# Mutating a minibinder against a class I SAM-dependent methyltransferase

The target was a class I SAM-dependent methyltransferase from an unclassified Picosynechococcus, or possibly one domain of it.

Target sequence: MGTGPTEKNQACLDLGCGISFLIYPWRDWNAYFYGQDISKVATEILQSRAPQLNSKLFKGISNKPAHHLESYQDSFFDLAIATGFSCYYPLEYWETVLEQVRRVLKPGGFFVFDVIDPSQDMAEDWSILETYLGAEVFLEDLSDWQALIKKSGAKIVKEQSGELFHLYKIRW

Starting binder sequence: MSIEEIELKEGSFESLILEVNALINILSKLLEKVKDPEVKEEIRETIEELIDELKDAEKDKESRKKLKKKIKKKMKELKKIVEQ

The two are predicted to dock like this:
């Protein structure tokens, strides 16, 4: 247990962030938002709701792929989040992502991310939608994700199945 | 409450937020690939509905259950549109 509560804002990296600044309760979390997303569509949606972007907690969105975290210092973030993007890359790419996330997280920091669980009822519906739109997706078994997390040196602190996604909270 | 205390358990608002945001992120990427203006508008409308209904879901468990049902319904509707 650390010292008593502090007033400082914590730092959160959101990989493949989309419009998460509009979604997560950043004020309740008392956290600075650092977004990273290769998609410009997310920026357009955020700009259509512009008043929310005037928050001091919004540090911006970098238009860079998830494995390009070179601009951040080691041990800078208290939390990293990545939701709704893991299926677009093979596990080999995620080895690199996990390595970079480990570097930029403070000791004791958490990485929260989801994967599509191919055993879920909605996974077939999702797969058909992606295929129609010409997207290449990688649907890996949860056992492969567990093995990847273990190989990276992280521990699974918590996990939770949802309607389509399986959430992991991990720590190095 | 600190960000490290994100609760991952069945029925929690935090788990639902993360799942809804994941879905919105996927729908946003689909917007980049869709050419049909009618399908594009349906996806955009779905994103807006999810954002708005998530605000209601914070308030009580009944709203969370309603949102989960809506997610399932919307996914089936989108699948039907693309299969035409």
């Amino acid at each position: 247990m650390g010292t008593g509560p502090t007033e400082k804002n914590q730092a959160c990296l959101d990989l493949g962030c989309g419009i998460s600044f509009l979604i997560y309760p950043w004020r309740d979390w008392n956290a600075y938002f650092y977004g990273q997303d290769i998609s410009k569509v997310a920026t357009e949606i955020l700009q259509s709701r512009a008043p929310q972007l005037n928050s001091k907690l919004f540090k911006g969105i970098s238009n860079k792929p998830a494995h390009h975290l070179e601009s951040y210092q080691d041990s800078f973030f208290d939390l990293a989040i990545a939701t709704g993007f893991s299926c677009y890359y093979p596990l080999e790419y995620w080895e690199t992502v996990l390595e970079q996330v480990r570097r930029v997280l403070k000791p004791g920091g958490f990485f929260v991310f989801d994967v599509i669980d191919p055993s879920q009822d909605m996974a077939e519906d999702w797969s058909i939608l992606e295929t129609y739109l010409g997207a290449e997706v990688f649907l890996e078994d949860l056992s492969d994700w567990q093995a990847l997390i273990k190989k990276s040196g992280a521990k699974i602190v918590k996990e939770q199945s949802g309607e389509l996604f399986h959430l992991y909270k991990i720590r190095w | 409450m600190s960000i490290e205390e994100i609760e991952l358990k069945e029925g929690s608002f935090e788990s639902l937020i993360l799942e809804v945001n994941a879905l919105i992120n996927i729908l946003s990427k689909l917007l980049e690939k869709v050419k049909d203006p009618e399908v594009k508008e349906e996806i955009r409308e779905t994103i807006e509905e999810l954002i708005d209904e998530l605000k209601d879901a914070e308030k009580d468990k009944e709203s969370r259950k309603k949102l989960k049902k809506k997610i399932k319904k919307k996914m089936k509707e989108l699948k039907k549109i693309v299969e035409q």

Every structure and binding outcome here came from computation, not from experiment.

1. The first step was K9→L, at a binder loop lysine that only grazed target Q160. Swapped into the starting design, it impaired predicted binding. L9 made a backbone hydrogen bond to Q160, but binder I6 lost its own to target K169, and binder L18 slipped off target V112. These indirect losses may have outweighed the gain, and the starting design remained the parent.

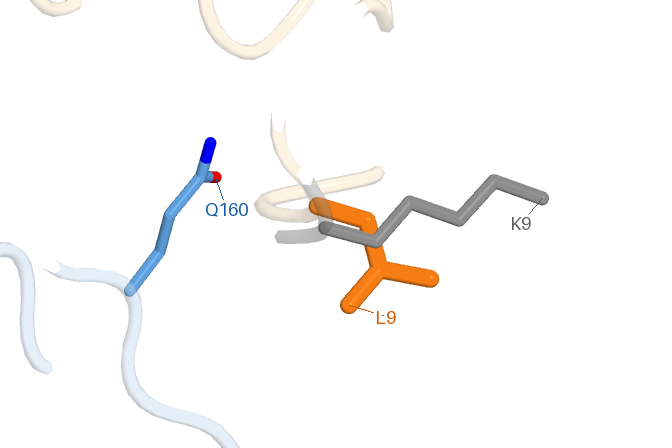
K9→L beside target Q160, with the old side chain in gray, the new one in orange and target residues in blue. Dashes in these pictures mark polar contacts in a single prediction; the discussion ignores those that don't recur across predictions.

2. K72→H + K76→R + K79→E changed three lysines on the binder's third helix. K72 had formed a salt bridge with target E163, and the other two with target D125. The computed call for this trio was that binding went down. H72 retained a hydrogen bond to E163, R76 hardly reached the target, and E79 put a negative charge next to D125. Giving up charge pairing on this acidic surface was the likely cost, though no one mutation could be blamed.

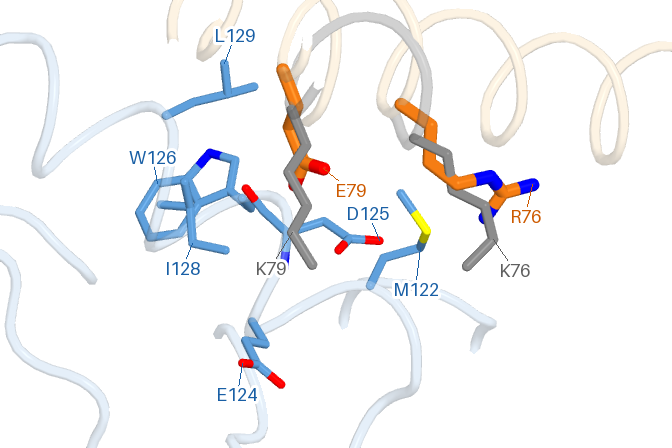
K79→E and K76→R near target M122, E124, D125 and I128.

3. I6→R + S28→F replaced a binder loop isoleucine that lay against target W29 and bonded through its backbone to K169, plus a first-helix serine that brushed target V41 and I45. With both mutations, modelled affinity fell. The binder shifted on the target, F28 met target I19, and R6 found no stable partner. A charged side chain probably suited the W29 surface poorly, although the bulky F28 could also have forced the move.

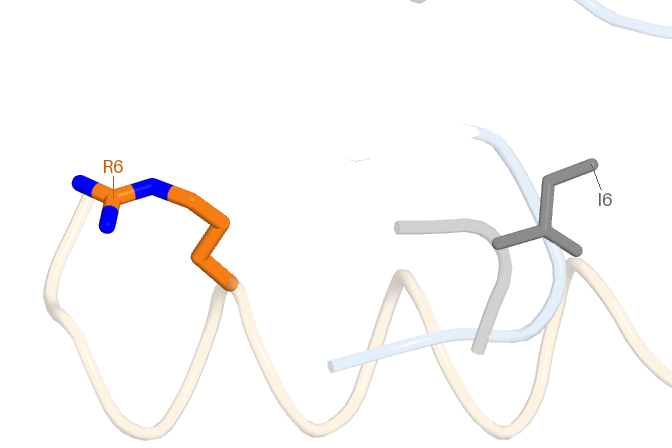
I6→R, with the old binder laid onto the new pose and no target residue near enough to draw.

4. S15→Q lengthened a side chain in the binder's first helix that had made only glancing contact with target Q160 and L167. Placed in the parent, it boosted predicted binding. Q15 rested on both residues and hydrogen-bonded to the backbone of target S161. Glutamine's reach and amide group apparently let it engage a strand that serine was too short to use. This design became the parent.

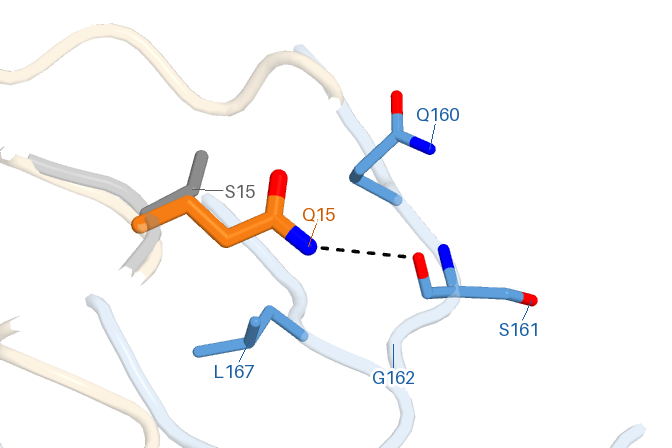
S15→Q among target Q160, S161, G162 and L167.

5. In E10→P + K79→R, the binder's loop glutamate had scarcely touched target Q160, while its lysine had lain on target D125 and I128, pairing with the aspartate. Predicted binding was up. P10 settled against Q160, and R79 extended the salt bridging to target E124. Arginine's broad charged group may have suited the adjacent acids, and proline may have stiffened the loop. Their shares could not be separated, and both were carried forward.

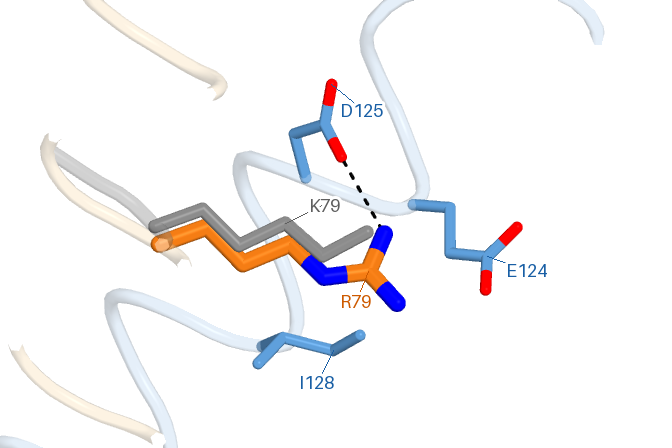
K79→R facing target E124, D125 and I128.

6. E4→F + L8→G + K29→R altered the binder's N-terminal loop and first helix. E4 had touched target F110 and bonded through its backbone to K169, L8 had lain across target K158, L167 and K169, and K29 had leaned on target Y88. Carrying all three, the binder rose in computed affinity. F4 kept the old contacts and added target Q10 and D78, G8 made a backbone hydrogen bond to K158, and R29 formed a salt bridge with target D37. Binder I6 also gained target Y24, I81 and V112, suggesting that the loop had found a better seat. The set passed into the parent together, with no member individually credited.

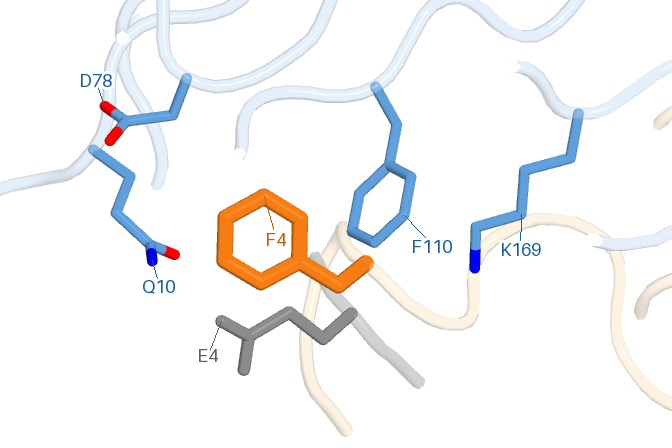
E4→F with target Q10, D78, F110 and K169.

7. E7→D shortened a binder loop residue by one methylene. The glutamate had touched target K158, Q160, L167 and K169, with salt bridges to the lysines and a backbone hydrogen bond to Q160. The swap weakened predicted binding. D7 merely touched K158, and binder I6 came away from target Y24, I81 and V112. Since the charge was unchanged, reach seemed to be what mattered. The parent kept E7.

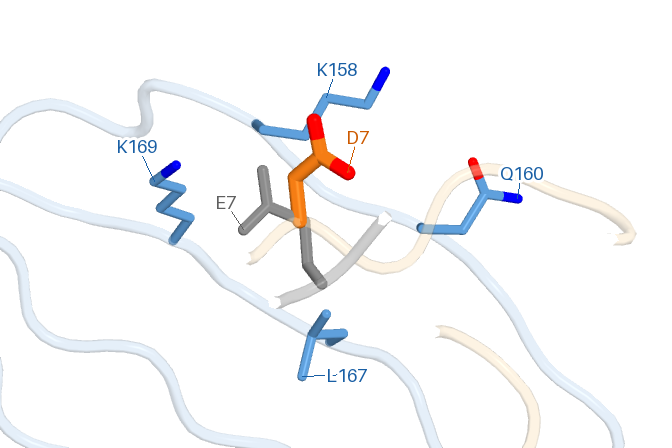
E7→D beside target K158, Q160, L167 and K169.

8. E19→Y + L30→N changed two positions along the binder's first helix. E19 had touched target G162 and hydrogen-bonded to the backbone of E163, while L30 had nestled against target L129, E130 and L133. In the prediction, binding was sharply down. The binder moved, Y19 lay on target M122, L164 and F165, and N30 only skimmed L133. Losing either the backbone bond or the hydrophobic contact could have unseated the helix.

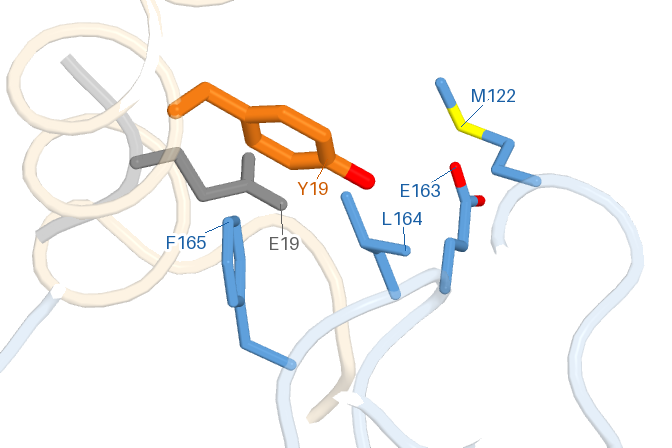
E19→Y near target M122, E163, L164 and F165, with the old binder laid onto the new pose.

9. I6→L exchanged isomers at the binder position touching target Y24, W29, I81 and V112. Expected affinity held about steady. L6 kept W29 and I81 and traded the others for target L79, so this hydrophobic patch seemed to accept either aliphatic shape. The parent retained I6.

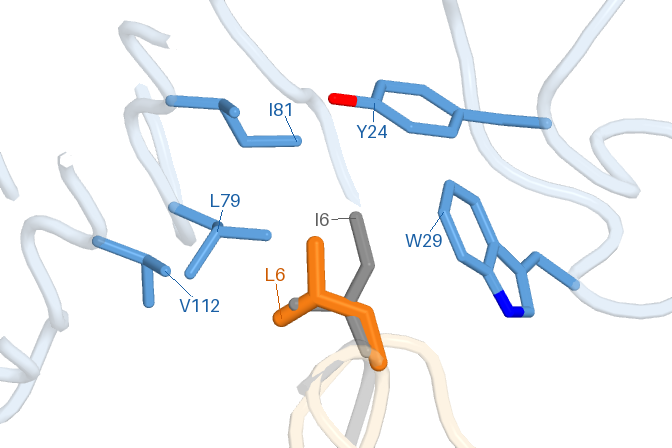
I6→L among target Y24, W29, L79, I81 and V112.

10. I3→F + L16→V + K68→S touched three parts of the binder. Loop residue I3 had sat on target C12, W29 and L79, L16 in the first helix had no lasting target contact, and K68 in the third had just reached target E163. Together the mutations severely impaired predicted binding. F3 spread onto target Q10, W26 and A31, S68 hydrogen-bonded to E163, and V16 stayed clear of the target. Binder F4, I6 and E7 each lost some contact, but these changes did not readily explain so large a drop.

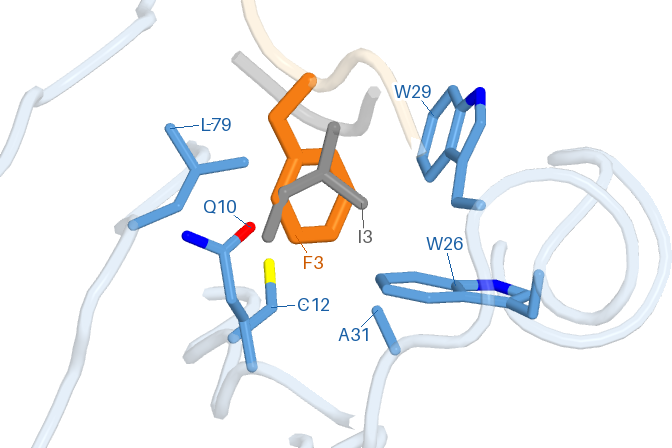
I3→F with target Q10, C12, W26, W29, A31 and L79.

11. I6→F + E7→D changed neighbors in the binder loop, one on the target's hydrophobic patch around W29, the other paired with target K158 and K169. The modelled result was that binding went down. F6 touched Y24 and W29 but not I81 or V112, and D7 kept a salt bridge only to K158. E7→D had been unfavorable by itself in step 7, so the effect of phenylalanine remained unclear.

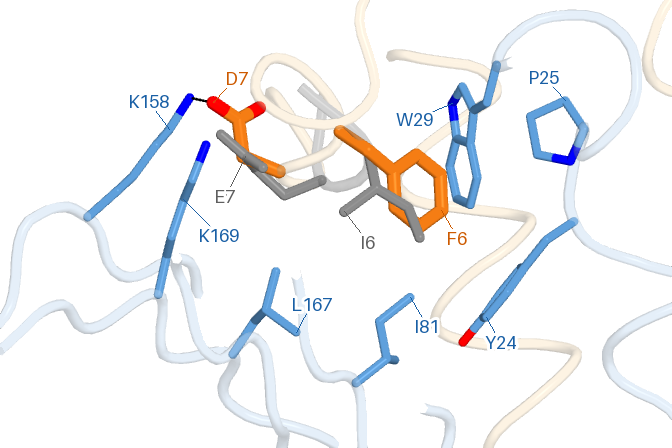
I6→F and E7→D near target Y24, W29, I81, K158 and K169.

12. S2→N replaced a serine near the binder's N-terminus that had lightly brushed target W29. With asparagine there, predicted affinity stayed much the same. N2 made no persistent contact, suggesting that this position contributed little, and the parent was kept.

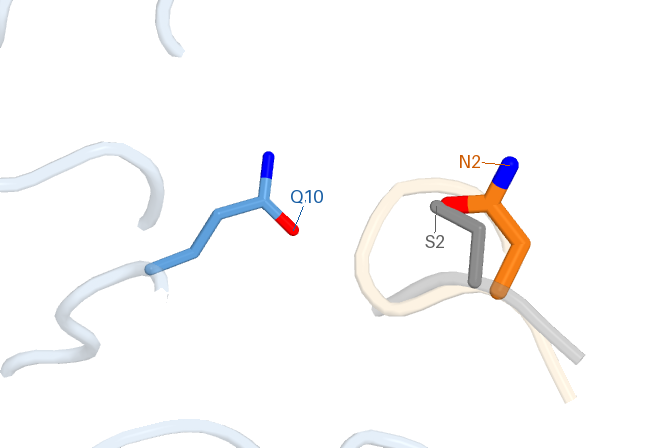
S2→N near target Q10.

13. I26→Q + I71→F + R79→V involved the binder's first and third helices. I26 had lain against target G84, Y88, W126 and F165, I71 against target M122, and R79 had paired with target E124 and D125. Introduced into the parent, the combination reduced computed binding. Q26 kept the same neighbors, F71 added target L164, and V79 still touched D125 and I128 but could form no salt bridge. The missing charge, or a polar amide among aromatic rings, might have been responsible.

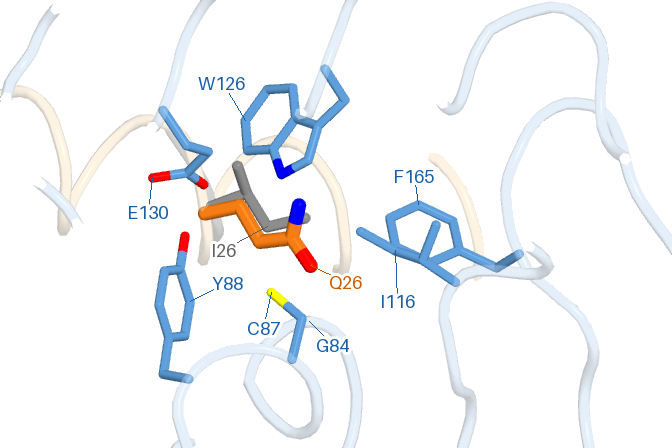
I26→Q surrounded by target G84, Y88, W126 and F165.

14. I3→F now came alone, at the binder loop position resting on target C12, W29 and L79. The predicted call was that binding was essentially flat. F3 added target Q10 and A31, while binder I6 exchanged target Y24 for L79. The ring was tolerated but not adopted. By inference, the large drop in step 10 had involved L16→V, K68→S or an interplay among the mutations.

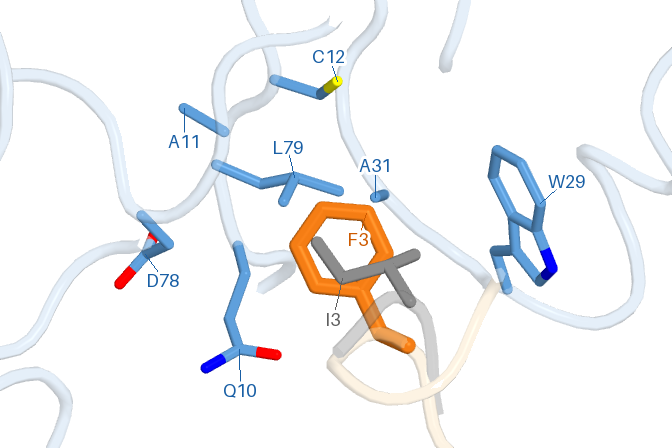
I3→F beside target Q10, C12, W29, A31 and L79.

15. E19→I + L78→A removed the binder glutamate bonded to the backbone of target E163 and trimmed a third-helix leucine that touched target L129. With this pair, modelled affinity fell steeply. The binder changed position, I19 touched only target F165, and A78 still met L129. Isoleucine's side chain could not replace the hydrogen bond, though the small alanine might also have loosened the binder's own helical packing.

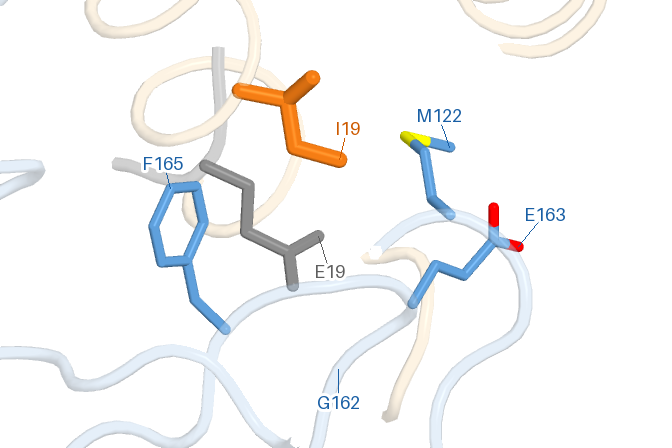
E19→I near target M122, G162, E163 and F165.

16. E19→R + L30→W reversed the binder's charge next to target G162 and E163 and enlarged the residue lying on target L129, E130 and L133. These mutations greatly weakened predicted binding. R19 gained a salt bridge with E163, but the binder was displaced and W30 touched only L133. Every replacement of E19 had come with a shift and a large loss, hinting that it held the helix in place. Each had a companion mutation, however, so this remained an inference.

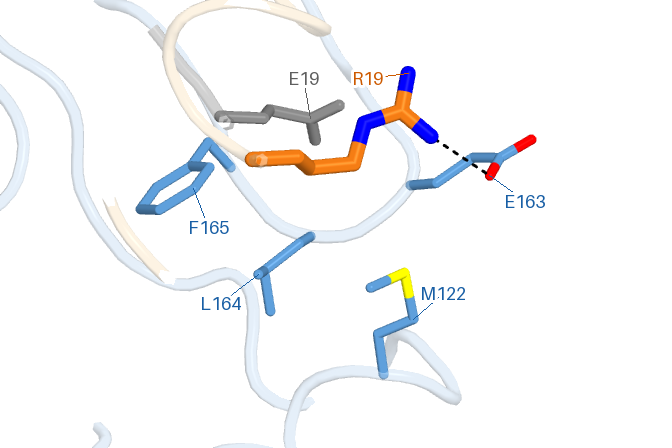
E19→R near target M122, E163, L164 and F165, with the old binder laid onto the new pose.

The best design was the parent from step 6, carrying E4→F + L8→G + E10→P + S15→Q + K29→R + K79→R. It was predicted to bind far better than the starting design, with a confidently modelled interface.

Final binder sequence: MSIFEIEGKPGSFEQLILEVNALINILSRLLEKVKDPEVKEEIRETIEELIDELKDAEKDKESRKKLKKKIKKKMKELRKIVEQ

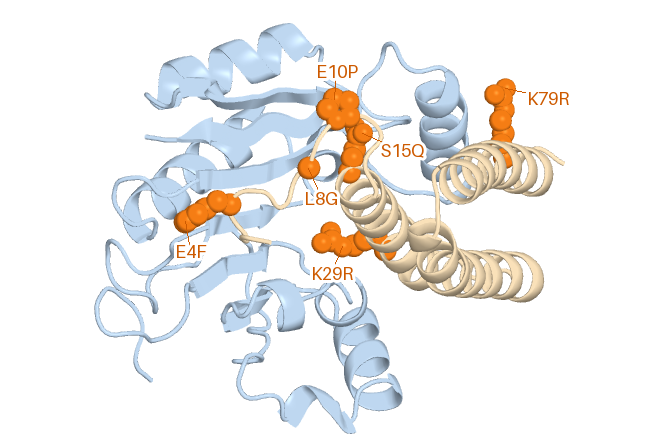
The final complex, with the target in pale blue, the binder in pale orange and side chains that differ from the start as orange spheres.

In the binder's N-terminal loop, the predictions favored hydrophobic side chains on the target surface formed by W29, L79, I81 and F110. Isoleucine or phenylalanine served at position 3 and isoleucine or leucine at 6, while F4 and G8 arrived in a favorable set. Position 7 called for glutamate, long enough to reach target K158 and K169.

Along the binder's first helix, the favored design used Q15 and E19 to bond to the target backbone at S161 and E163, and R29 to pair with target D37. Aliphatic I26 and L30 lay against target W126, F165, L129 and L133. On the third helix, the predictions favored positive charges at 72, 76 and 79, facing target E163, D125 and E124.

The clearest thing to avoid was shortening binder E7. With less certainty, since these mutations came in groups, the predictions also argued against replacing E19, making 26 or 30 polar, enlarging 30, putting a charge at 6, or removing the positive charge at 79.